# Side-chain replacements in an antibody Fv against a SiaC family protein

The target is a SiaC family regulatory phosphoprotein domain-containing protein.

Target sequence: MEKIYIEPTRYTPEIYLDPDKGIISLKGKSYPENTFEFYEPIMKWIKEYSKNPKDTTTVNMEIVYFNSSTSKLFFNLLDILDEMRDKSKVIVNWIYDKENENAKEAGEDFVEDFPEMDIRLVEKDSLND

Starting Fv, numbered sequentially along each chain: VH: QVQLQESGPGLVKPSETLSLTCTVSGFKLKYLFAHWVRQAPGKGLEWLGVIIGQEPTAYNTPFTSRLTISVDTSKNQFSLKLSSVTAADTAVYYCARFRKLYIEHWGQGTLVTVSS VL: EIVLTQSPDFQSVTPKEKVTITCRASQSVDTFVHWYQQKPDQSPKLLIKHTSKLASGIPSRFSGSGSGTDFTLTINSLEAEDAATYYCQQNLGFKFTFGQGTKLEIK

Co-folded model of the target and the binder:
């Protein structure tokens, strides 16, 4: 499997997918014009990775804001990762600025929706660390 | 409690620039998601643009050449400038806070009349 | 660009009637349609979020349904205070769009 790196834009997050290290990282804003088109290669990669994952898979999600269609996409992504737990220790870090109430609440919703996943709400203390 | 208040001149001459300010209280602009929306008399709601955090993210397509939205975090304000106005730009202008996927708080609105 | 078309544009209604307003999207917006109520000389107010979830303080006579391209706002037993203009709104992508509005008046 190949690494994937996608540069952030005003509307889309930075994407880093590393099959050798078992890292899935999304950072920034997710507000794409066509969500399914943007995320299709990412979802295909995650599905393939989930067939033979590393012993530990680390998922880092630092999303400032995301639109309605991305919300559904993230639920589907987490659903794949939840099913992958029979083959890999999955750790999801939901990273948010303490002043970003919208991001905090989104993370809390995912914890409630996936009660058996190790989803960690990681609060960043101040000033754009 | 979040409050939004539009301010600016009520009358603007044709071909000039309409300039409005929205003052926000109860929330810091770094993570404010806000819209400008307008409503011509007797007409429906028209979305103008959105701010995600500290900078404008998108404008409605018909306005991209005339519309500038800006943010002043030191004053907890964001503003709208619409250039080359005509009578068609006469409307009530709202600033509105977007929290999740829907508009939760609207300002009172301010009427701007474009007239000679 | 996603266009929302409401029907009807205007309806004269009698109290206690059931009223149905439709919103049709030019392409699928999944369940991401929201409804606003606007009374004369007032700012809009959120009525229904995510197709069918009532906003805080909204009476249970209001309900919403639909998915994909076809959405419905229903008022089961109209009250005189429900005379207003109703707007649907979508935010599937990065642009927000509103329907043209449906005005309800009391006969």
């Amino acid at each position: 499997m190949e690494k994937i790196y996608i540069e952030p834009t005003r509307y889309t997050p930075e994407i880093y997918l590393d099959p050798d290290k078992g890292i899935i990282s999304l950072k920034g804003k997710s507000y794409p014009e066509n969500t399914f088109e943007f995320y299709e290669p990412i979802m295909k990669w995650i599905k393939e990775y989930s067939k033979n994952p590393k012993d530990t898979t680390t998922v880092n999600m630092e999303i400032v804001y995301f639109n309605s269609s991305t919300s559904k996409l993230f639920f589907n992504l987490l659903d794949i990762l939840d099913e992958m737990r029979d083959k890999s220790k999955v750790i999801v870090n939901w990273i948010y600025d303490k002043e970003n109430e919208n991001a905090k609440e989104a993370g809390e919703d995912f914890v409630e929706d996936f009660p058996e996943m190790d989803i960690r709400l990681v609060e960043k203390d101040s000033l754009n660390d | 409690q979040v409050q939004l208040q539009e301010s600016g001149p009520g009358l603007v001459k044709p071909s000039e620039t309409l300039s409005l300010t929205c003052t926000v209280s109860g929330f810091k602009l770094k993570y404010l998601f806000a819209h400008w929306v307008r409503q011509a008399p007797g007409k429906g709601l028209e979305w103008l643009g959105v701010i995600i955090g500290q900078e404008p993210t998108a404008y409605n397509t018909p306005f991209t050449s005339r519309l500038t939205i800006s943010v002043d975090t030191s004053k907890n304000q964001f503003s709208l400038k619409l250039s080359s106005v005509t009578a068609a730009d006469t409307a009530v202008y709202y600033c509105a806070r977007f929290r999740k996927l829907y508009i939760e708080h609207w300002g009172q609105g301010t009427l701007v009349t474009v007239s000679s | 660009e996603i266009v929302l078309t409401q029907s009807p544009d205007f309806q004269s209604v009698t109290p206690k009637e059931k009223v149905t307003i439709t919103c049709r999207a030019s392409q699928s917006v999944d369940t991401f349609v929201h409804w606003y109520q606007q009374k004369p000389d007032q700012s809009p107010k959120l009525l229904i979020k995510h197709t069918s979830k009532l906003a805080s303080g909204i009476p249970s006579r209001f309900s919403g349904s639909g998915s994909g391209t076809d959405f419905t706002l229903t008022i089961n037993s109209l009250e005189a205070e429900d005379a207003a203009t109703y707007y649907c709104q979508q935010n599937l992508g990065f642009k927000f769009t509103f329907g043209q509005g449906t005005k309800l008046e009391i006969k």

Every structure and binding outcome here comes from computation, and none has been measured.

## Light CDR1 and heavy CDR3

Round 1 tries light F32L, and predicted binding is reduced relative to the starting design, our first parent. Leucine keeps the position hydrophobic but gives up the flat aromatic ring. Neither version can be placed reliably on the target, so contacts cannot explain the difference. The parent stays.

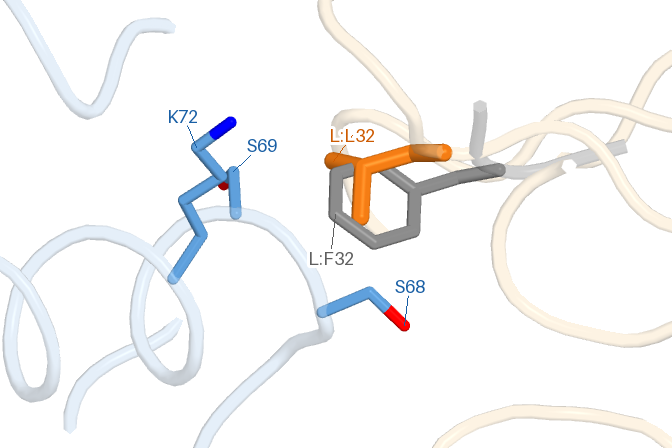
Light F32L with target S68, S69 and K72, showing the old side chain in gray, the new one in orange and target residues in blue. In every panel, a dashed line is a polar contact in that particular model; the text counts only contacts that most of the models share.

In round 2, heavy K100R is computed to be unfavorable and is dropped. The positive charge remains, now spread over a broad guanidinium group instead of a compact amine. With the binding geometry uncertain for both designs, the cause is unclear.

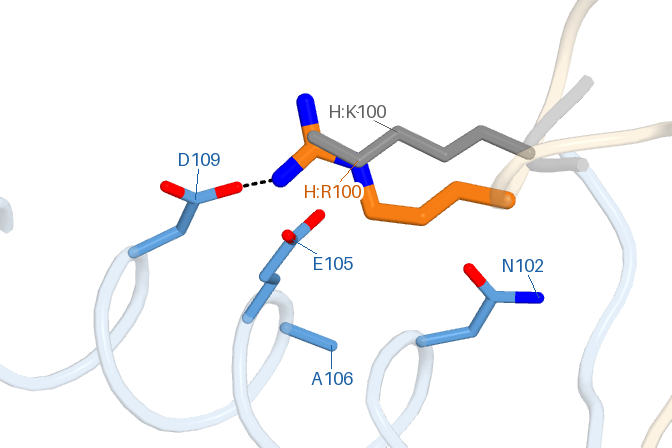
Heavy K100R with target N102, E105, A106 and D109.

Round 3 tests light F32H, which reduces predicted binding. Histidine offers a smaller, more polar ring, and again there is no dependable model of the complex. Since leucine also falls short, both size and aromatic character may matter here. Light F32 stays.

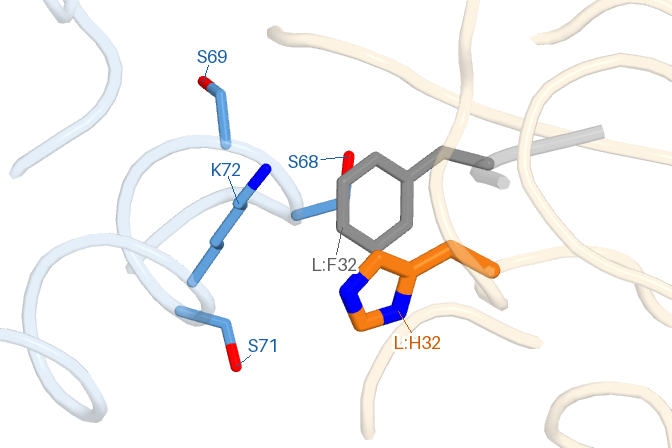
Light F32H beside target S68, S69, S71 and K72.

Heavy L101I, in round 4, leaves predicted binding essentially unchanged. The replacement moves a hydrophobic branch closer to the backbone, and the Fv's position on the target remains unresolved. The parent keeps its leucine.

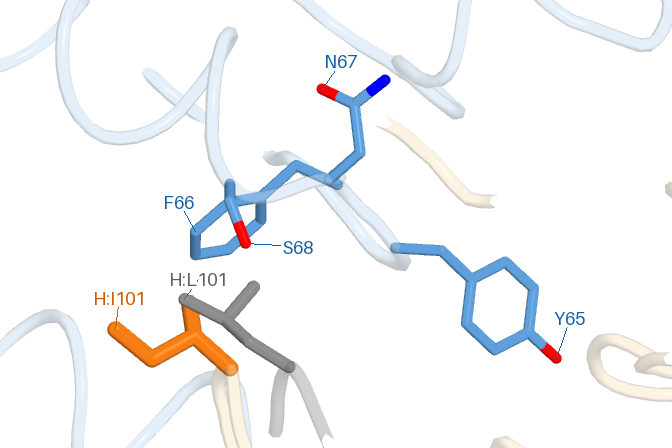
Heavy L101I with target Y65, F66, N67 and S68.

Round 5 brings heavy F98Q, and predicted binding is greatly improved. The Fv now settles into a defined pose, although the glutamine itself only grazes target N102. So little contact hardly explains so large a gain. One possibility is that the bulky phenylalanine interferes with the shape or approach of heavy CDR3, while a slimmer, polar side chain allows the loop to fit. This variant becomes the parent.

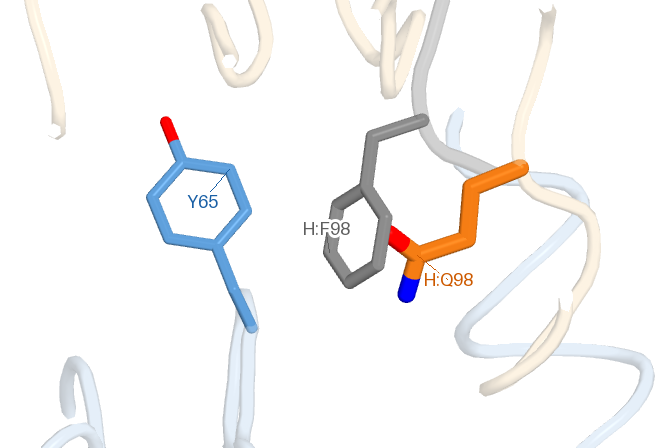
Heavy F98Q shown with target Y65.

## Heavy CDR2 and the target's tyrosine-bearing loops

The replacement in round 6, heavy A58F, is computed to be favorable. Alanine has no consistent contact with the target, whereas phenylalanine reaches target Y11 and Y31. Tyrosine rings offer broad surfaces for another aromatic group to cover, which plausibly accounts for the benefit.

The surrounding interface shifts too. Heavy P56 picks up target Y31 as heavy I52 loses it, light L92 takes over from light F32 against target S69, and light F94 meets target N67. Heavy F58 is carried forward.

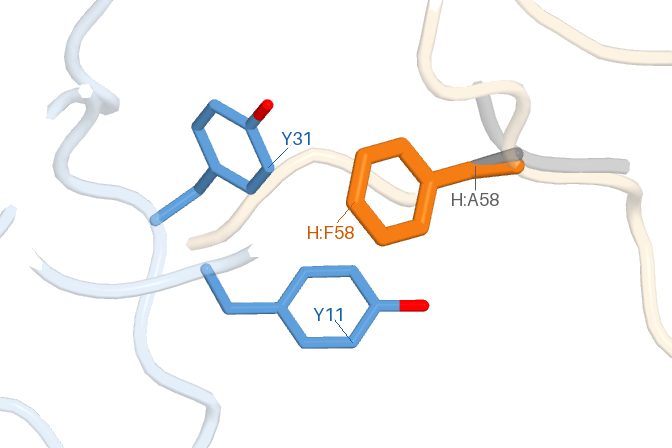
Heavy A58F with target Y11 and Y31.

With heavy P56I in round 7, predicted binding is improved. Proline rests against target Y11 and Y31, while isoleucine lies against target Y11 and K29, whose long hydrocarbon stem can suit a nonpolar neighbor.

Elsewhere, heavy I52 regains target Y31, heavy E55 adds a backbone hydrogen bond to target R10, and light F94 trades target N67 for E33. Removing proline's backbone constraint may let the loop seat better, though that effect cannot be separated from the new packing. Heavy I56 joins the parent.

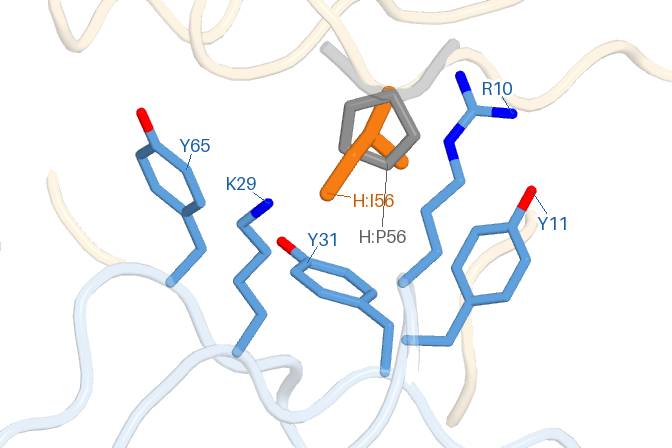
Heavy P56I among target R10, Y11, K29, Y31 and Y65.

Round 8 tries heavy G53L, and predicted binding is reduced. Glycine only brushes target Y65. Leucine reaches target K29 and V64, but heavy Y31 loses its packing against target Y65. The added bulk may displace an aromatic contact worth more than the new ones, or the loop may need glycine's flexibility. Heavy G53 is retained.

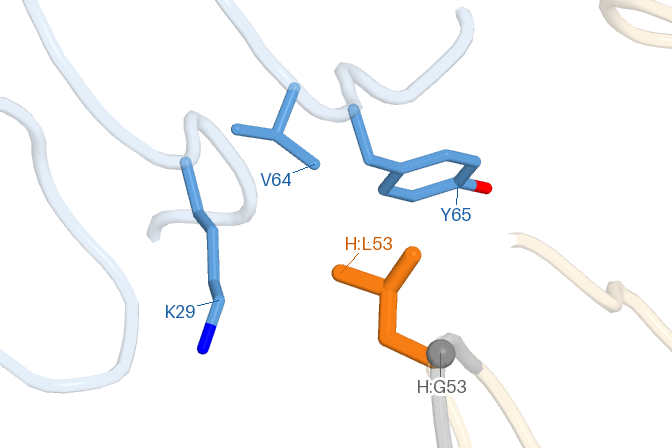
Heavy G53L with target K29, V64 and Y65.

## Charged positions in heavy CDR1 and CDR2

In round 9, heavy K28S makes no appreciable difference to predicted binding. Lysine forms a salt bridge with E99 in a target loop, which the short serine scarcely reaches. Pairing charges means giving up some of their hydration, so this bridge may bring little net benefit. The parent stays as it is.

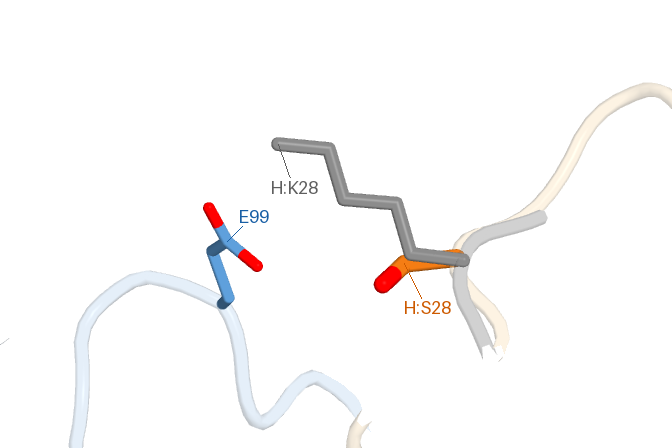
Heavy K28S and target E99.

Round 10 shortens an acidic side chain with heavy E55D, and predicted binding holds about level. Both residues make the backbone hydrogen bond to target R10 and the salt bridge with target K29. The site appears to accept either length, and the parent keeps glutamate.

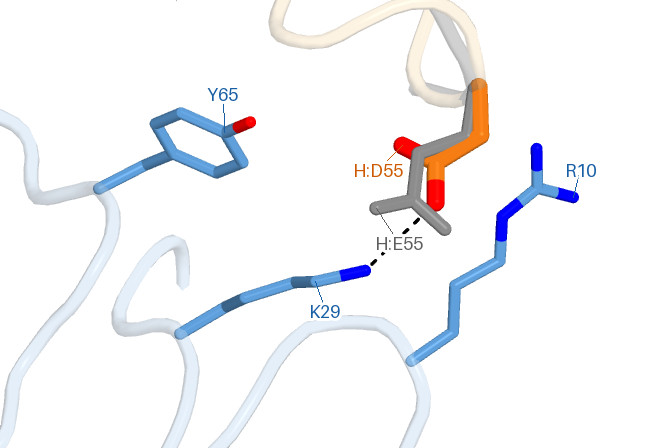
Heavy E55D with target R10, K29 and Y65.

## The CDR3 loops of both chains

Light N91S, in round 11, is computed to be strongly unfavorable. Asparagine and serine both hydrogen-bond to S68, in a target helix, through backbone and side chain alike, so the contacts do not explain the loss. The longer amide might provide better geometry or support the shape of light CDR3. Light N91 remains.

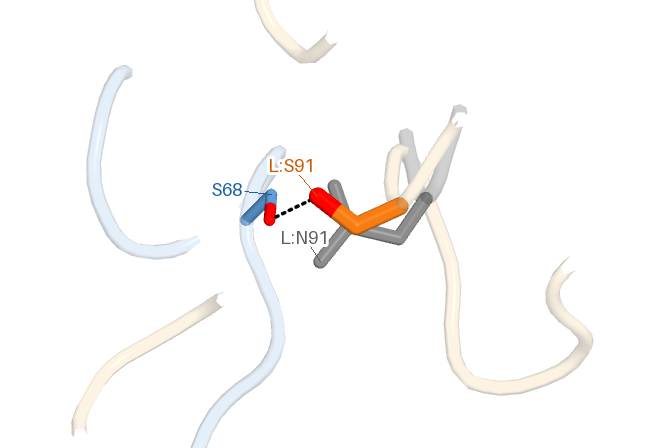
Light N91S beside target S68.

Round 12 tests heavy R99H, with predicted binding about the same. Arginine's salt bridge to E105, in another target helix, becomes a hydrogen bond from histidine. Because histidine is mostly uncharged at neutral pH, a polar partner may be enough for this glutamate. The replacement is not adopted.

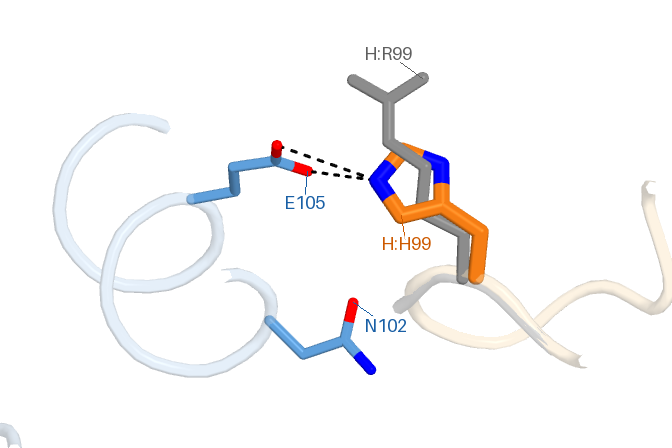
Heavy R99H with target N102 and E105.

Round 13 applies heavy K100R to the current parent, and predicted binding is effectively unchanged. Lysine makes a backbone hydrogen bond to target N102, lies against target E105 and pairs with the charge of target D109. Arginine preserves all of this and adds packing against target N102 and A106, to no evident advantage. The same replacement is computed to be unfavorable in round 2, so its effect seems to depend on the rest of the Fv. Lysine stays.

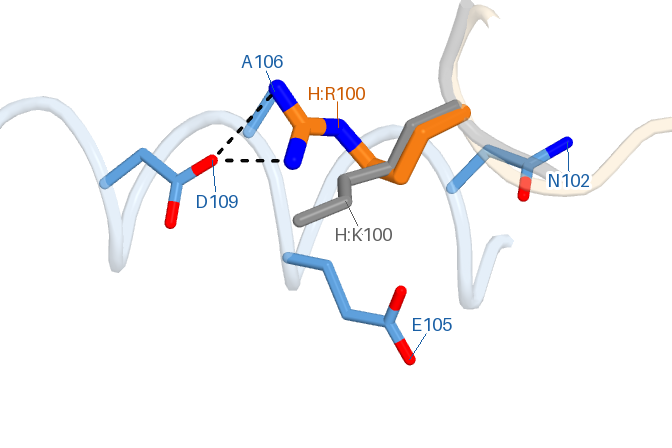
Heavy K100R alongside target N102, E105, A106 and D109.

In round 14, light F94N improves predicted binding. Phenylalanine leans on target Y31 and E33. Asparagine gives up target E33 but still packs against target Y31, and it hydrogen-bonds to that tyrosine's backbone and to target N67. An amide can both donate and accept hydrogen bonds, so it probably suits these polar loop groups better than a hydrocarbon ring does. The replacement is kept.

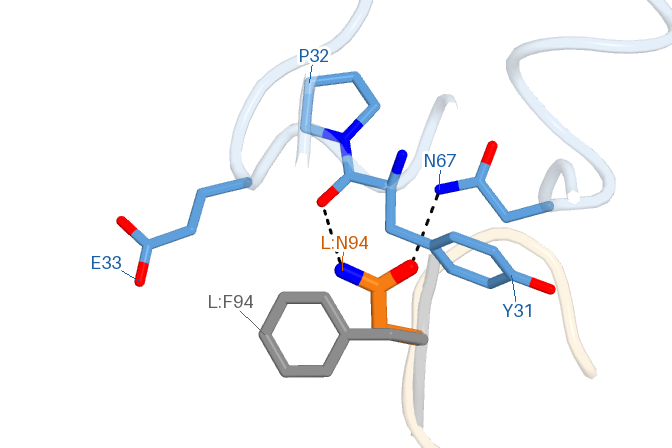
Light F94N with target Y31, P32, E33 and N67.

## The whole interface

The best design combines heavy P56I+A58F+F98Q with light F94N. Its predicted binding is greatly improved over the start, and its interface is modelled with confidence.

Its sequence: VH: QVQLQESGPGLVKPSETLSLTCTVSGFKLKYLFAHWVRQAPGKGLEWLGVIIGQEITFYNTPFTSRLTISVDTSKNQFSLKLSSVTAADTAVYYCARQRKLYIEHWGQGTLVTVSS VL: EIVLTQSPDFQSVTPKEKVTITCRASQSVDTFVHWYQQKPDQSPKLLIKHTSKLASGIPSRFSGSGSGTDFTLTINSLEAEDAATYYCQQNLGNKFTFGQGTKLEIK

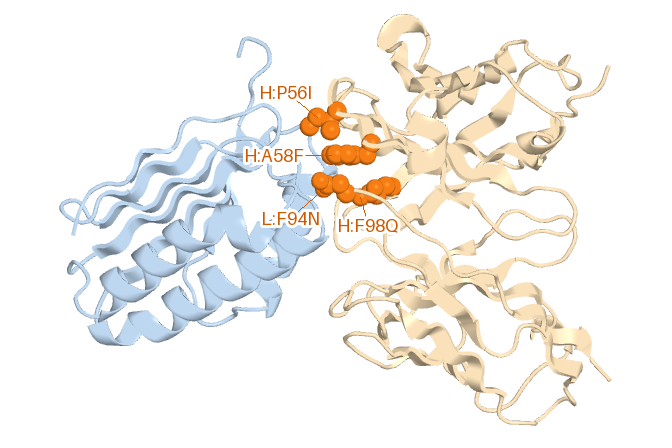
The whole final complex, with the target in pale blue, the binder in pale orange and side chains that differ from the start as orange spheres.

The predictions favor hydrophobic and aromatic side chains against the target's loop tyrosines. Heavy I56 and F58 cover target Y11, heavy I52 and F58 meet target Y31, and heavy Y31, F33 and I52 gather around target Y65.

Near target N67 and S68, they favor amides, with asparagine at light positions 91 and 94. Close by, light F32 rests on target S68 and K72, light L92 bonds backbone to backbone with target S69, and light D30 pairs with target K72.

The charged contacts tested are more forgiving. Heavy position 55 accepts either acid, heavy 99 tolerates histidine, and heavy 28 can do without its salt bridge. At heavy 100, facing target D109, arginine offers no predicted advantage over lysine.

Finally, the predictions favor glutamine over phenylalanine at heavy 98 and glycine over leucine at heavy 53. They argue against leucine or histidine at light 32, at least in the starting design, and strongly against shortening light N91 to serine.